# Side-chain changes in a minibinder against a Bacteroidota response regulatory domain

A leucine on a helix, with a lysine and a glutamate close by, marks the site examined here on the target, a response regulatory domain-containing protein from Bacteroidota. All structures and binding outcomes below come from computation, not experiment.

Target sequence: MTLSSYRVLIVDDNPTFAKALTMLIRSVLGAKLSVLDVATNGKEAIEKALKDERYNVIFMDVNMPEMDGIAATQIINRSLYRDTKIIAVSFLKDINTVKAMLESGAENFLYKDKLTIESIEKVFDISNKFEEKPL

Starting binder sequence: MSKEEIREKLRKKLKEVRDKSYDLHAEIIVYNIDSKEELEWYLKKFKELIKDAKEIAKEAKKEGFDDDYEEAKFTLEFVKRVYRQILKKAKQ

A model of the two together, with the target as the first chain:
């Protein structure tokens, strides 16, 4: 049972949300989850993300004190040689916030109040747990 | 038109491609666009953006604008990635 492994970083200053997202990610990835780290601000996120051992996926909260997720994503995304997927997460639903995160380098944007097992599975492309319907 | 004027025109066109791509992608997310008919409208828009990015890359290469060529290639791959995401969503 050898599986590809994922290194995941959660960036969020809310410990309740970070714990809930951790539980979702562990439920989806199981044995495929090699590392899950939490950063509570943008500076810590940059420090962790730019180490030699790269994360595959970063879940980046938009609204954080001092350095927001937009700024942190821009800095991390400047490291063009890293194959890291950055997924924005936020309770904020306005189009300017969503556009700003996409412009900063986020691959997609998910609403914190709508996260499900299925939405996390799509981030990791684990769609074979559900029947796919051809179009 | 001077080489610098051509270069500035290409950069403006490329910026417009990127900006429209972000606008359209954000609209899909914010307004929860999930019907096949609506998503097909966005797919057509992204096909136009892909075509535009390819034309910009071609002209940048022809003119010897190496940095602009690389930026256009990066933009092209970005727009294609979003197109594939939308296509996958439309097939669900």
């Amino acid at each position: 049972m050898t599986l590809s492994s994922y290194r995941v970083l959660i960036v969020d200053d809310n410990p309740t949300f970070a714990k809930a997202l951790t539980m979702l990610i562990r439920s989806v990835l199981g044995a495929k989850l090699s590392v899950l780290d939490v950063a509570t601000n943008g500076k810590e996120a940059i420090e962790k993300a730019l180490k030699d051992e790269r994360y595959n996926v970063i879940f980046m909260d938009v609204n954080m004190p001092e350095m927001d997720g937009i700024a942190a994503t821009q800095i991390i995304n400047r490291s063009l040689y890293r194959d890291t997927k950055i997924i924005a997460v936020s309770f904020l639903k306005d189009i300017n916030t969503v556009k700003a995160m996409l412009e900063s380098g986020a691959e997609n944007f998910l609403y914190k109040d709508k996260l499900t097992i299925e939405s996390i599975e799509k981030v990791f492309d684990i769609s074979n747990k559900f029947e796919e319907k051809p179009l | 038109m001077s080489k610098e004027e051509i270069r500035e025109k290409l950069r403006k066109k490329l910026k417009e491609v990127r900006d429209k791509s972000y606008d359209l992608h954000a609209e899909i997310i914010v307004y929860n666009i999930d019907s096949k008919e609506e998503l097909e409208w966005y797919l057509k828009k992204f096909k136009e953006l892909i075509k535009d990015a390819k034309e910009i890359a071609k002209e940048a290469k022809k003119e010897g604008f190496d940095d602009d060529y690389e930026e256009a290639k990066f933009t092209l791959e970005f727009v294609k990635r979003v197109y594939r995401q939308i296509l996958k969503k439309a097939k669900q």

The binder has 92 residues and three helices, and starts without a reliable modelled pose. Each variant is compared with the working design, the best so far. Changed residues belong to the binder, and the partners they contact belong to the target.

1. Y22M + A26L + Y31R alters three helix 1 residues, none yet with a defined partner. The variant is predicted to destabilize the complex and is dropped. Its placement remains uncertain, so contacts offer no explanation.

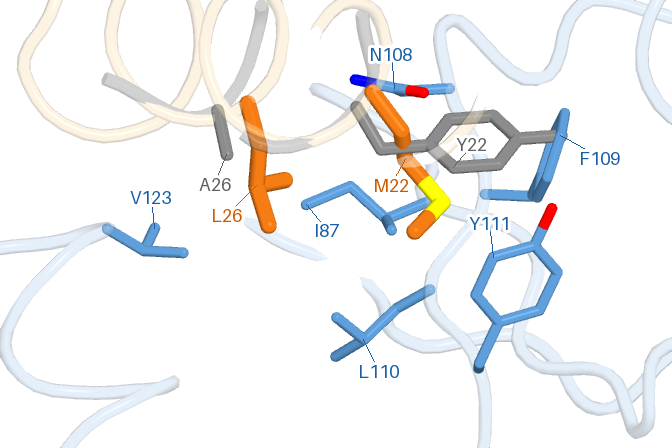
Y22M + A26L near target Phe109 and Tyr111, with the old binder laid onto the new pose, old side chains gray, new ones orange and target residues blue. Dashes in these pictures mark polar contacts in a single prediction; the text follows the consensus of the predictions, so the two can differ.

2. Y22V + Y69F changes helices 1 and 3, again with no established contacts. The pair is predicted to stabilize the complex and becomes the working design. A pose emerges in which Val22 rests against target Lys99, Leu102 and Glu103, while Phe69 has no lasting partner. A compact nonpolar group may fit here better than tyrosine, although the changes are not tested separately.

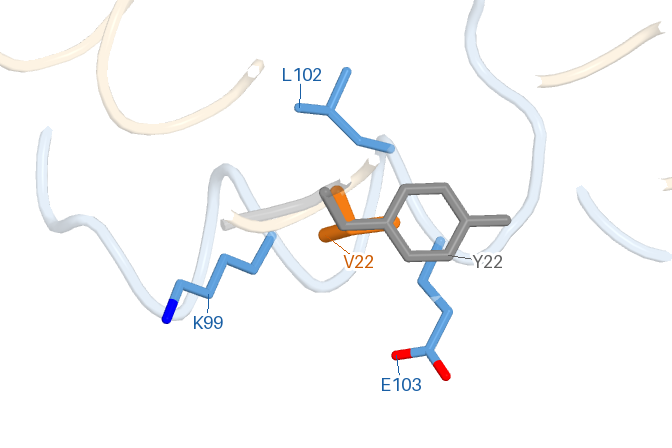
Y22V with target Lys99, Leu102 and Glu103.

3. K73Y + E77Q + F78R falls in helix 3, where Lys73 makes no consistent contact, Glu77 grazes target Tyr81 and Phe78 lies against Leu102. Stabilization is predicted, and all three changes are kept. Arg78 hydrogen-bonds to the backbone of Leu102, Gly105 and Ala106, while Tyr73 and Gln77 find no partner. The binder shifts: its Tyr31 meets Ile95, and its Ile29 and Gln92 stop packing against Leu102 and Lys122, respectively. Arginine plausibly helps by supplying donors to carbonyls exposed where the target helix ends.

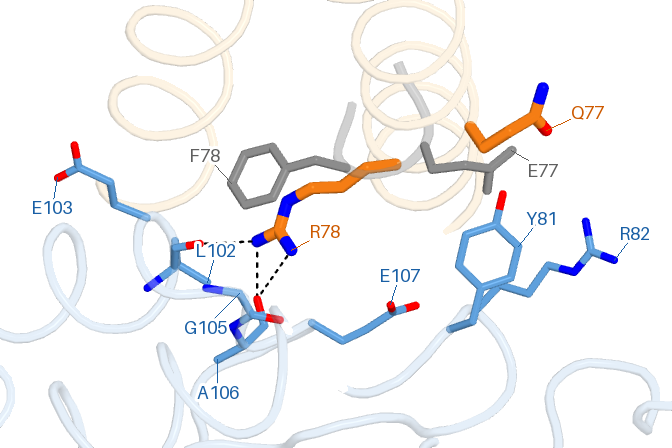
F78R + E77Q with target Tyr81, Leu102, Gly105 and Ala106.

4. H25Q + I29N + R78Y replaces His25, which contacts target Leu102 and Asn108, Ile29, which contacts Val98, and the backbone-bonding Arg78. The variant is predicted to destabilize the complex severely and is discarded. No dependable pose remains, perhaps because nonpolar packing and hydrogen bonds are disturbed together.

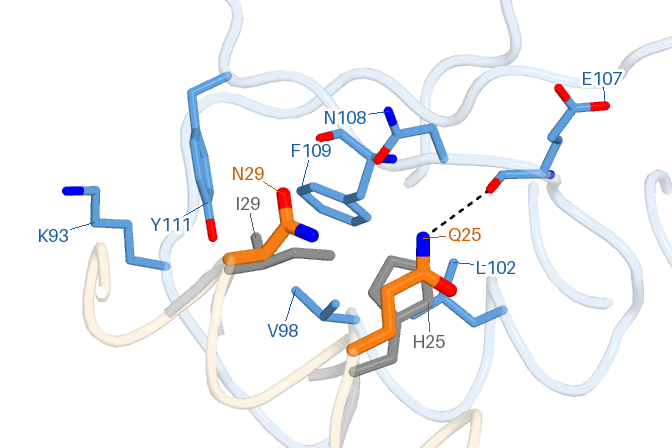
I29N + H25Q near target Val98, Leu102 and Asn108.

5. V22N + I29Y + Q85S removes Val22 from the target's Leu102 patch, Ile29 from Val98, and Gln85 from slight contact with Glu107 and Asn108. A large predicted destabilization rules it out. The binder has no settled position; a polar amide and a bulky ring may both suit this aliphatic surface poorly.

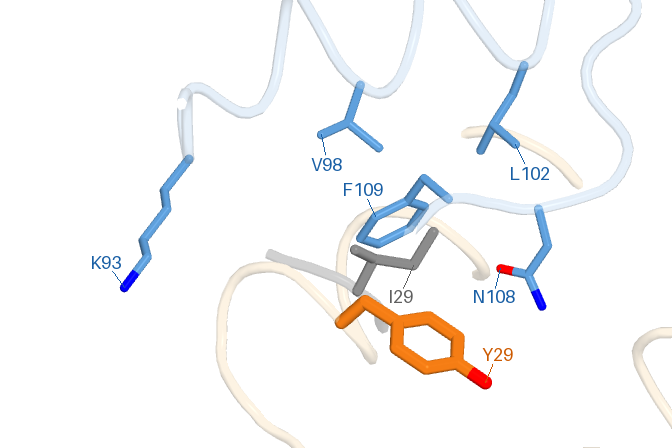
I29Y near target Val98, Leu102 and Phe109.

6. D23E + A26L + I29F enlarges three helix 1 residues. Asp23 forms a salt bridge with target Lys99, Ala26 sits against Val98 and Lys99, and Ile29 touches Val98. The complex is predicted to be much less stable, and the working design stands. The pose becomes uncertain. Since glutamate preserves the charge, crowding at positions 26 and 29 seems the likelier cause.

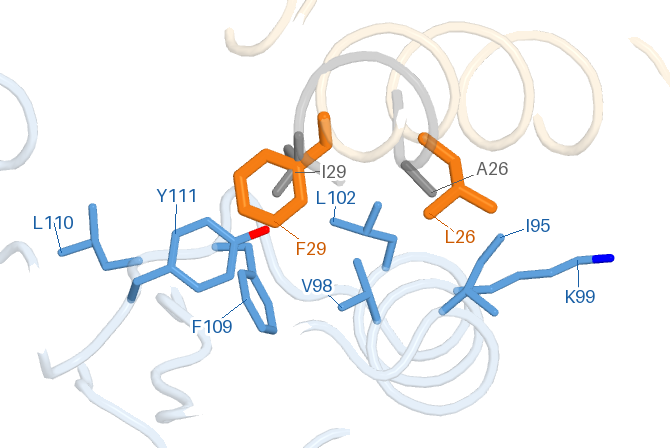
I29F + A26L near target Val98, Lys99 and Leu102.

7. E37K + F65L + Q85E changes two noncontacting residues, in helix 2 and a loop, and Gln85, which brushes target Glu107 and Asn108. Predicted stability is essentially unchanged, and the variant is not adopted. Glu85 hydrogen-bonds to Asn108, while binder Gln92 loses a hydrogen bond to Lys122. The gain and loss may cancel.

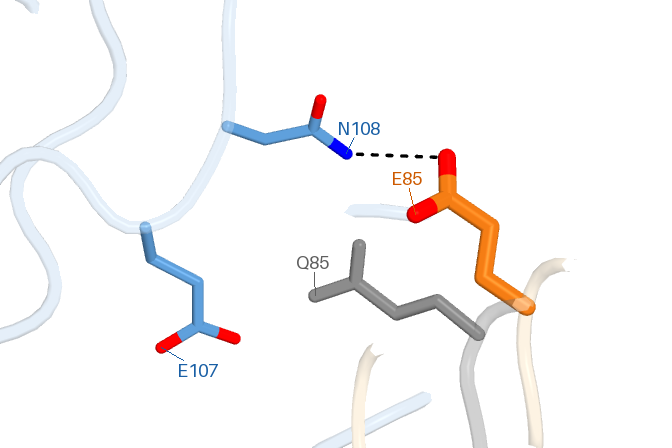
Q85E with target Glu107 and Asn108.

8. E27F + V30S + R78N replaces Glu27, marginally touching target Ile95, Val30, packed against Ile95 and Val98, and Arg78 with its backbone bonds. This combination is predicted to destabilize the complex sharply and is set aside. The binder is no longer placed reliably. Serine offers little nonpolar surface and asparagine lacks arginine's reach, so either could contribute.

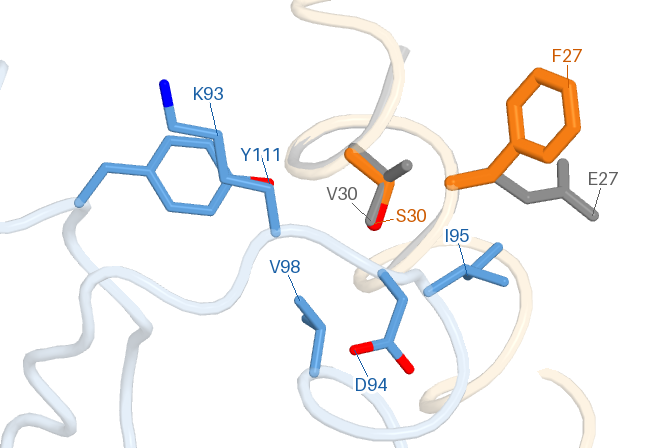
V30S + E27F near target Ile95 and Val98.

9. V22I + I29L + R81H makes conservative changes beside target Leu102 and Val98, and replaces Arg81, which lies along Glu107 in a salt bridge. Destabilization is predicted, so none is kept. Ile22 retains valine's partners, while Leu29 leaves Val98 for Phe109 and forms a backbone hydrogen bond with Tyr111. His81 still packs against Glu107, but with a hydrogen bond in place of the salt bridge. Losing that charge pair may outweigh the new contacts.

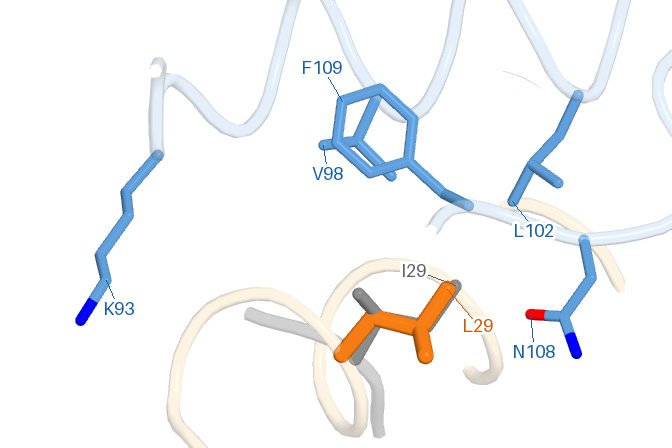
I29L with target Val98, Leu102 and Phe109.

10. A26G + I29L changes two residues resting on target Val98, with Ala26 also touching Lys99. The pair is predicted to destabilize the complex greatly and is dropped. No clear pose survives. Leu29 allows one in variant 9, so suspicion falls on glycine, which removes a packing methyl group and favors helices less.

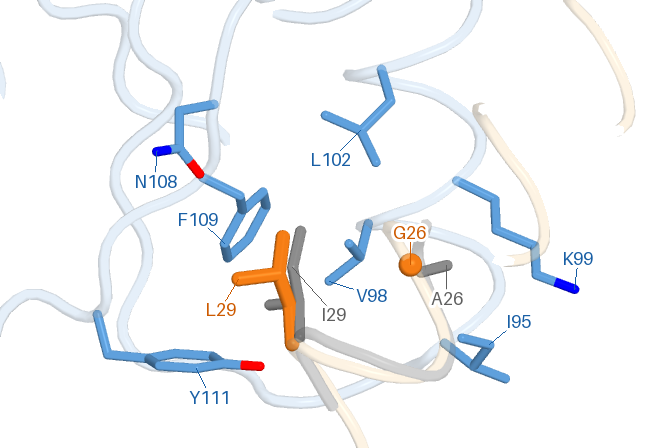
I29L + A26G near target Val98, Lys99 and Phe109.

11. H25N + A26Y + Q92Y alters His25, against target Leu102 and Asn108, Ala26, against Val98 and Lys99, and loop residue Gln92, bonded to Lys122. The prediction is strong destabilization, and the working design stays. The pose is undefined. With leucine, glycine and tyrosine each appearing only in less stable variants, position 26 seems sized for alanine, though it never changes alone.

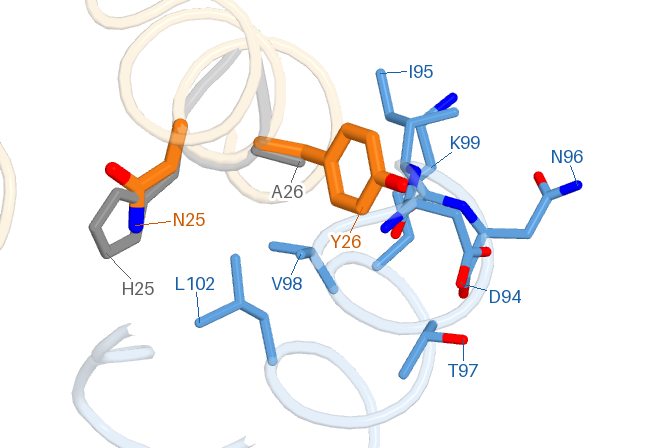
A26Y + H25N near target Val98, Lys99 and Leu102, with the variant laid onto the earlier design's pose.

12. V30L + Q92Y enlarges Val30, which contacts target Ile95 and Val98, and Gln92, the partner of Lys122. It is predicted to destabilize the complex and is not retained. Leu30 touches Asp94 and Ile95 but no longer Val98, Tyr92 only skims Phe130, and binder Tyr31 leaves Ile95. The longer leucine probably fits this patch less snugly.

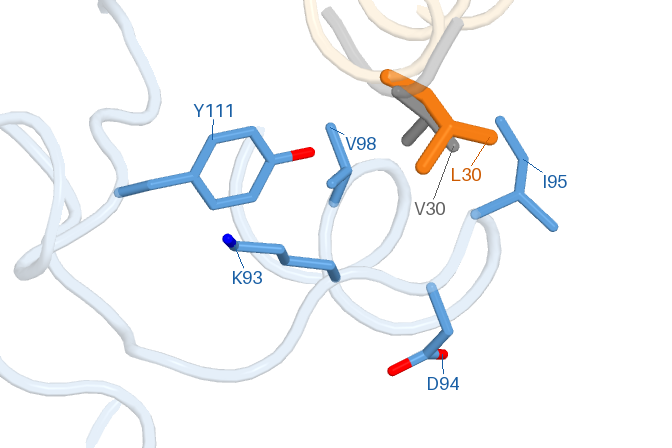
V30L with target Asp94, Ile95 and Val98.

13. H25L + R78I puts aliphatic groups in place of His25, beside target Leu102 and Asn108, and the backbone-bonding Arg78. Predicted stability falls, and the variant is discarded. Leu25 keeps only Leu102, Ile78 has no stable partner, and the binder shifts so that its Ala26 leaves Val98. This part of the site appears to need polar groups as well as packing.

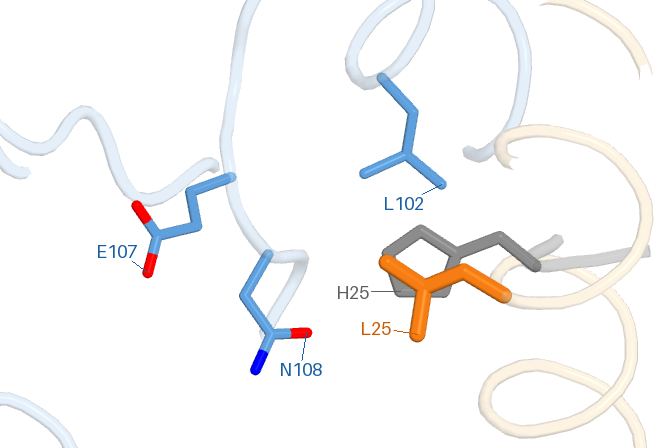
H25L with target Leu102, Glu107 and Asn108.

14. R78L + R81H replaces the arginines that engage the target backbone and Glu107. The changes are predicted to destabilize the complex and are rejected. Leu78 makes no persistent contact, and His81 again packs and hydrogen-bonds with Glu107 without a salt bridge. Both results suggest that this loop prefers long, positively charged donors.

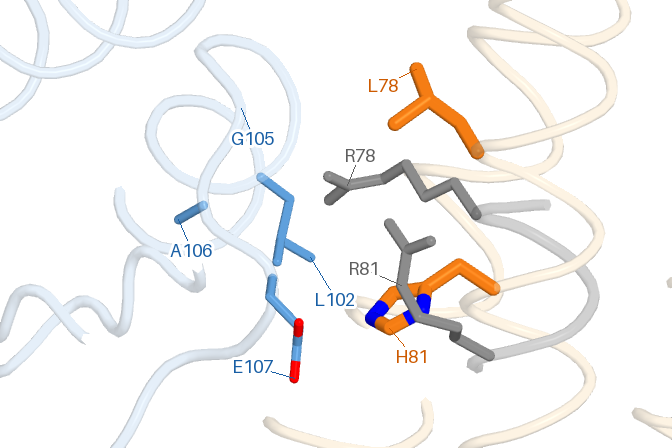
R81H + R78L with target Gly105, Ala106 and Glu107.

15. F74Y + K80R modifies two helix 3 residues that lack regular target contacts. The variant is predicted to stabilize the complex and becomes the working design. Tyr74 rests on target Arg82, while Arg80 packs against Lys133 and hydrogen-bonds to the backbone of Lys133 and Pro134. Binder Ala57 and Phe69 reach Leu135, and Gln77 bonds to the Lys133 backbone. Engaging the target's C-terminal tail apparently outweighs losing the Val22 contact with Glu103 and the Gln92 bond to Lys122.

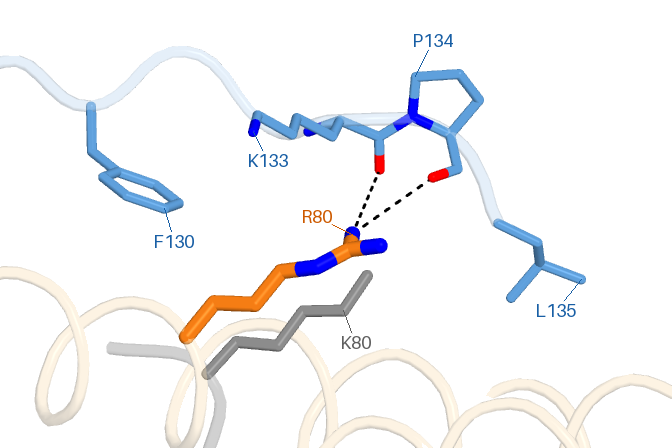
K80R with target Phe130, Lys133, Pro134 and Leu135.

16. E8K + L87K + K88E alters charge at one helix 1 and two helix 3 positions, none in sustained contact with the target. Predicted stability hardly moves, and the working design stands. The new side chains also lack partners, which may explain why, although binder Tyr74 gains a hydrogen bond to target Asn77.

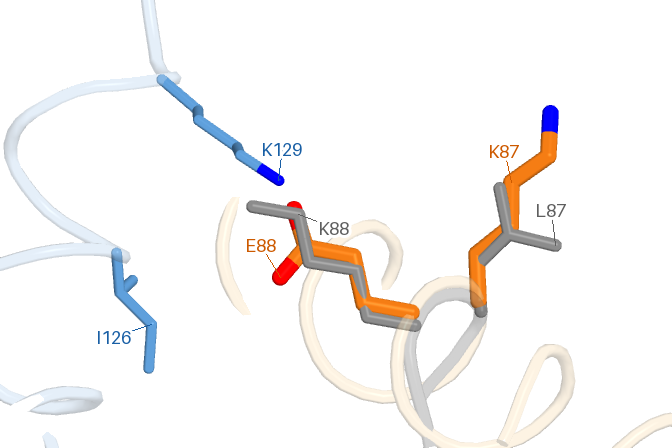
K88E + L87K with target Ile126 and Lys129.

17. W41N + K54R + E70D changes Trp41 in helix 2 and Glu70 in helix 3, both without partners, and Lys54 in helix 2, which just reaches target Leu135. The set is predicted to stabilize the complex and is kept. Arg54 packs against Leu135, Asn41 and Asp70 stay unengaged, and binder Arg80 loses its bond to the Lys133 backbone. Fuller coverage of Leu135 may help, but the contacts only partly explain the gain.

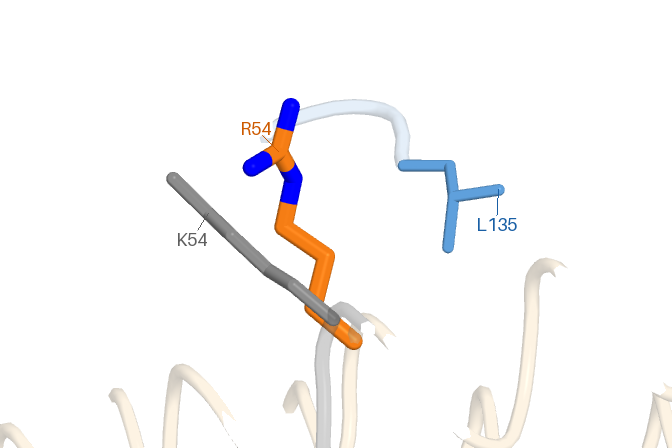
K54R with target Leu135.

Variant 17 is the best design overall. It carries Y22V + W41N + K54R + Y69F + E70D + K73Y + F74Y + E77Q + F78R + K80R, has a confidently modelled interface, and is predicted to form a far more stable complex than the starting binder.

Final binder sequence: MSKEEIREKLRKKLKEVRDKSVDLHAEIIVYNIDSKEELENYLKKFKELIKDAREIAKEAKKEGFDDDFDEAYYTLQRVRRVYRQILKKAKQ

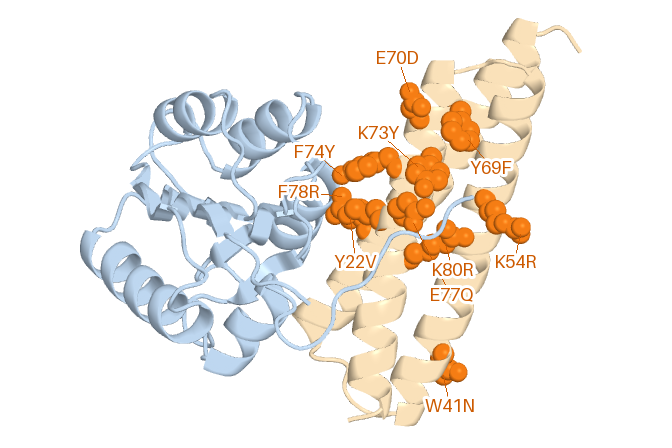
The final complex, with the target pale blue, the binder pale orange and side chains that differ from the start as orange spheres.

The predictions favor compact nonpolar side chains on binder helix 1 against target Ile95, Val98, Lys99 and Leu102: valine at 22 and 30, alanine at 26 and isoleucine at 29. Around them, binder His25 contacts Leu102 and Asn108, Asp23 pairs with Lys99, and Tyr31 covers Ile95.

On helix 3, they favor arginine at 78 for the target backbone around Ala106, at 81 for Glu107, and at 80 for the tail backbone at Pro134. Binder Tyr74 meets target Asn77 and Arg82, and Glu71 also pairs with Arg82. Aromatic rings at binder positions 69 and 73 and long side chains at 54 and 58 surround Leu135.

Although every change is tested in combination, the predictions argue against bulk or glycine at binder position 26, rings at 29, small polar groups at 22, 29 or 30, and replacing His25, Arg78 or Arg81.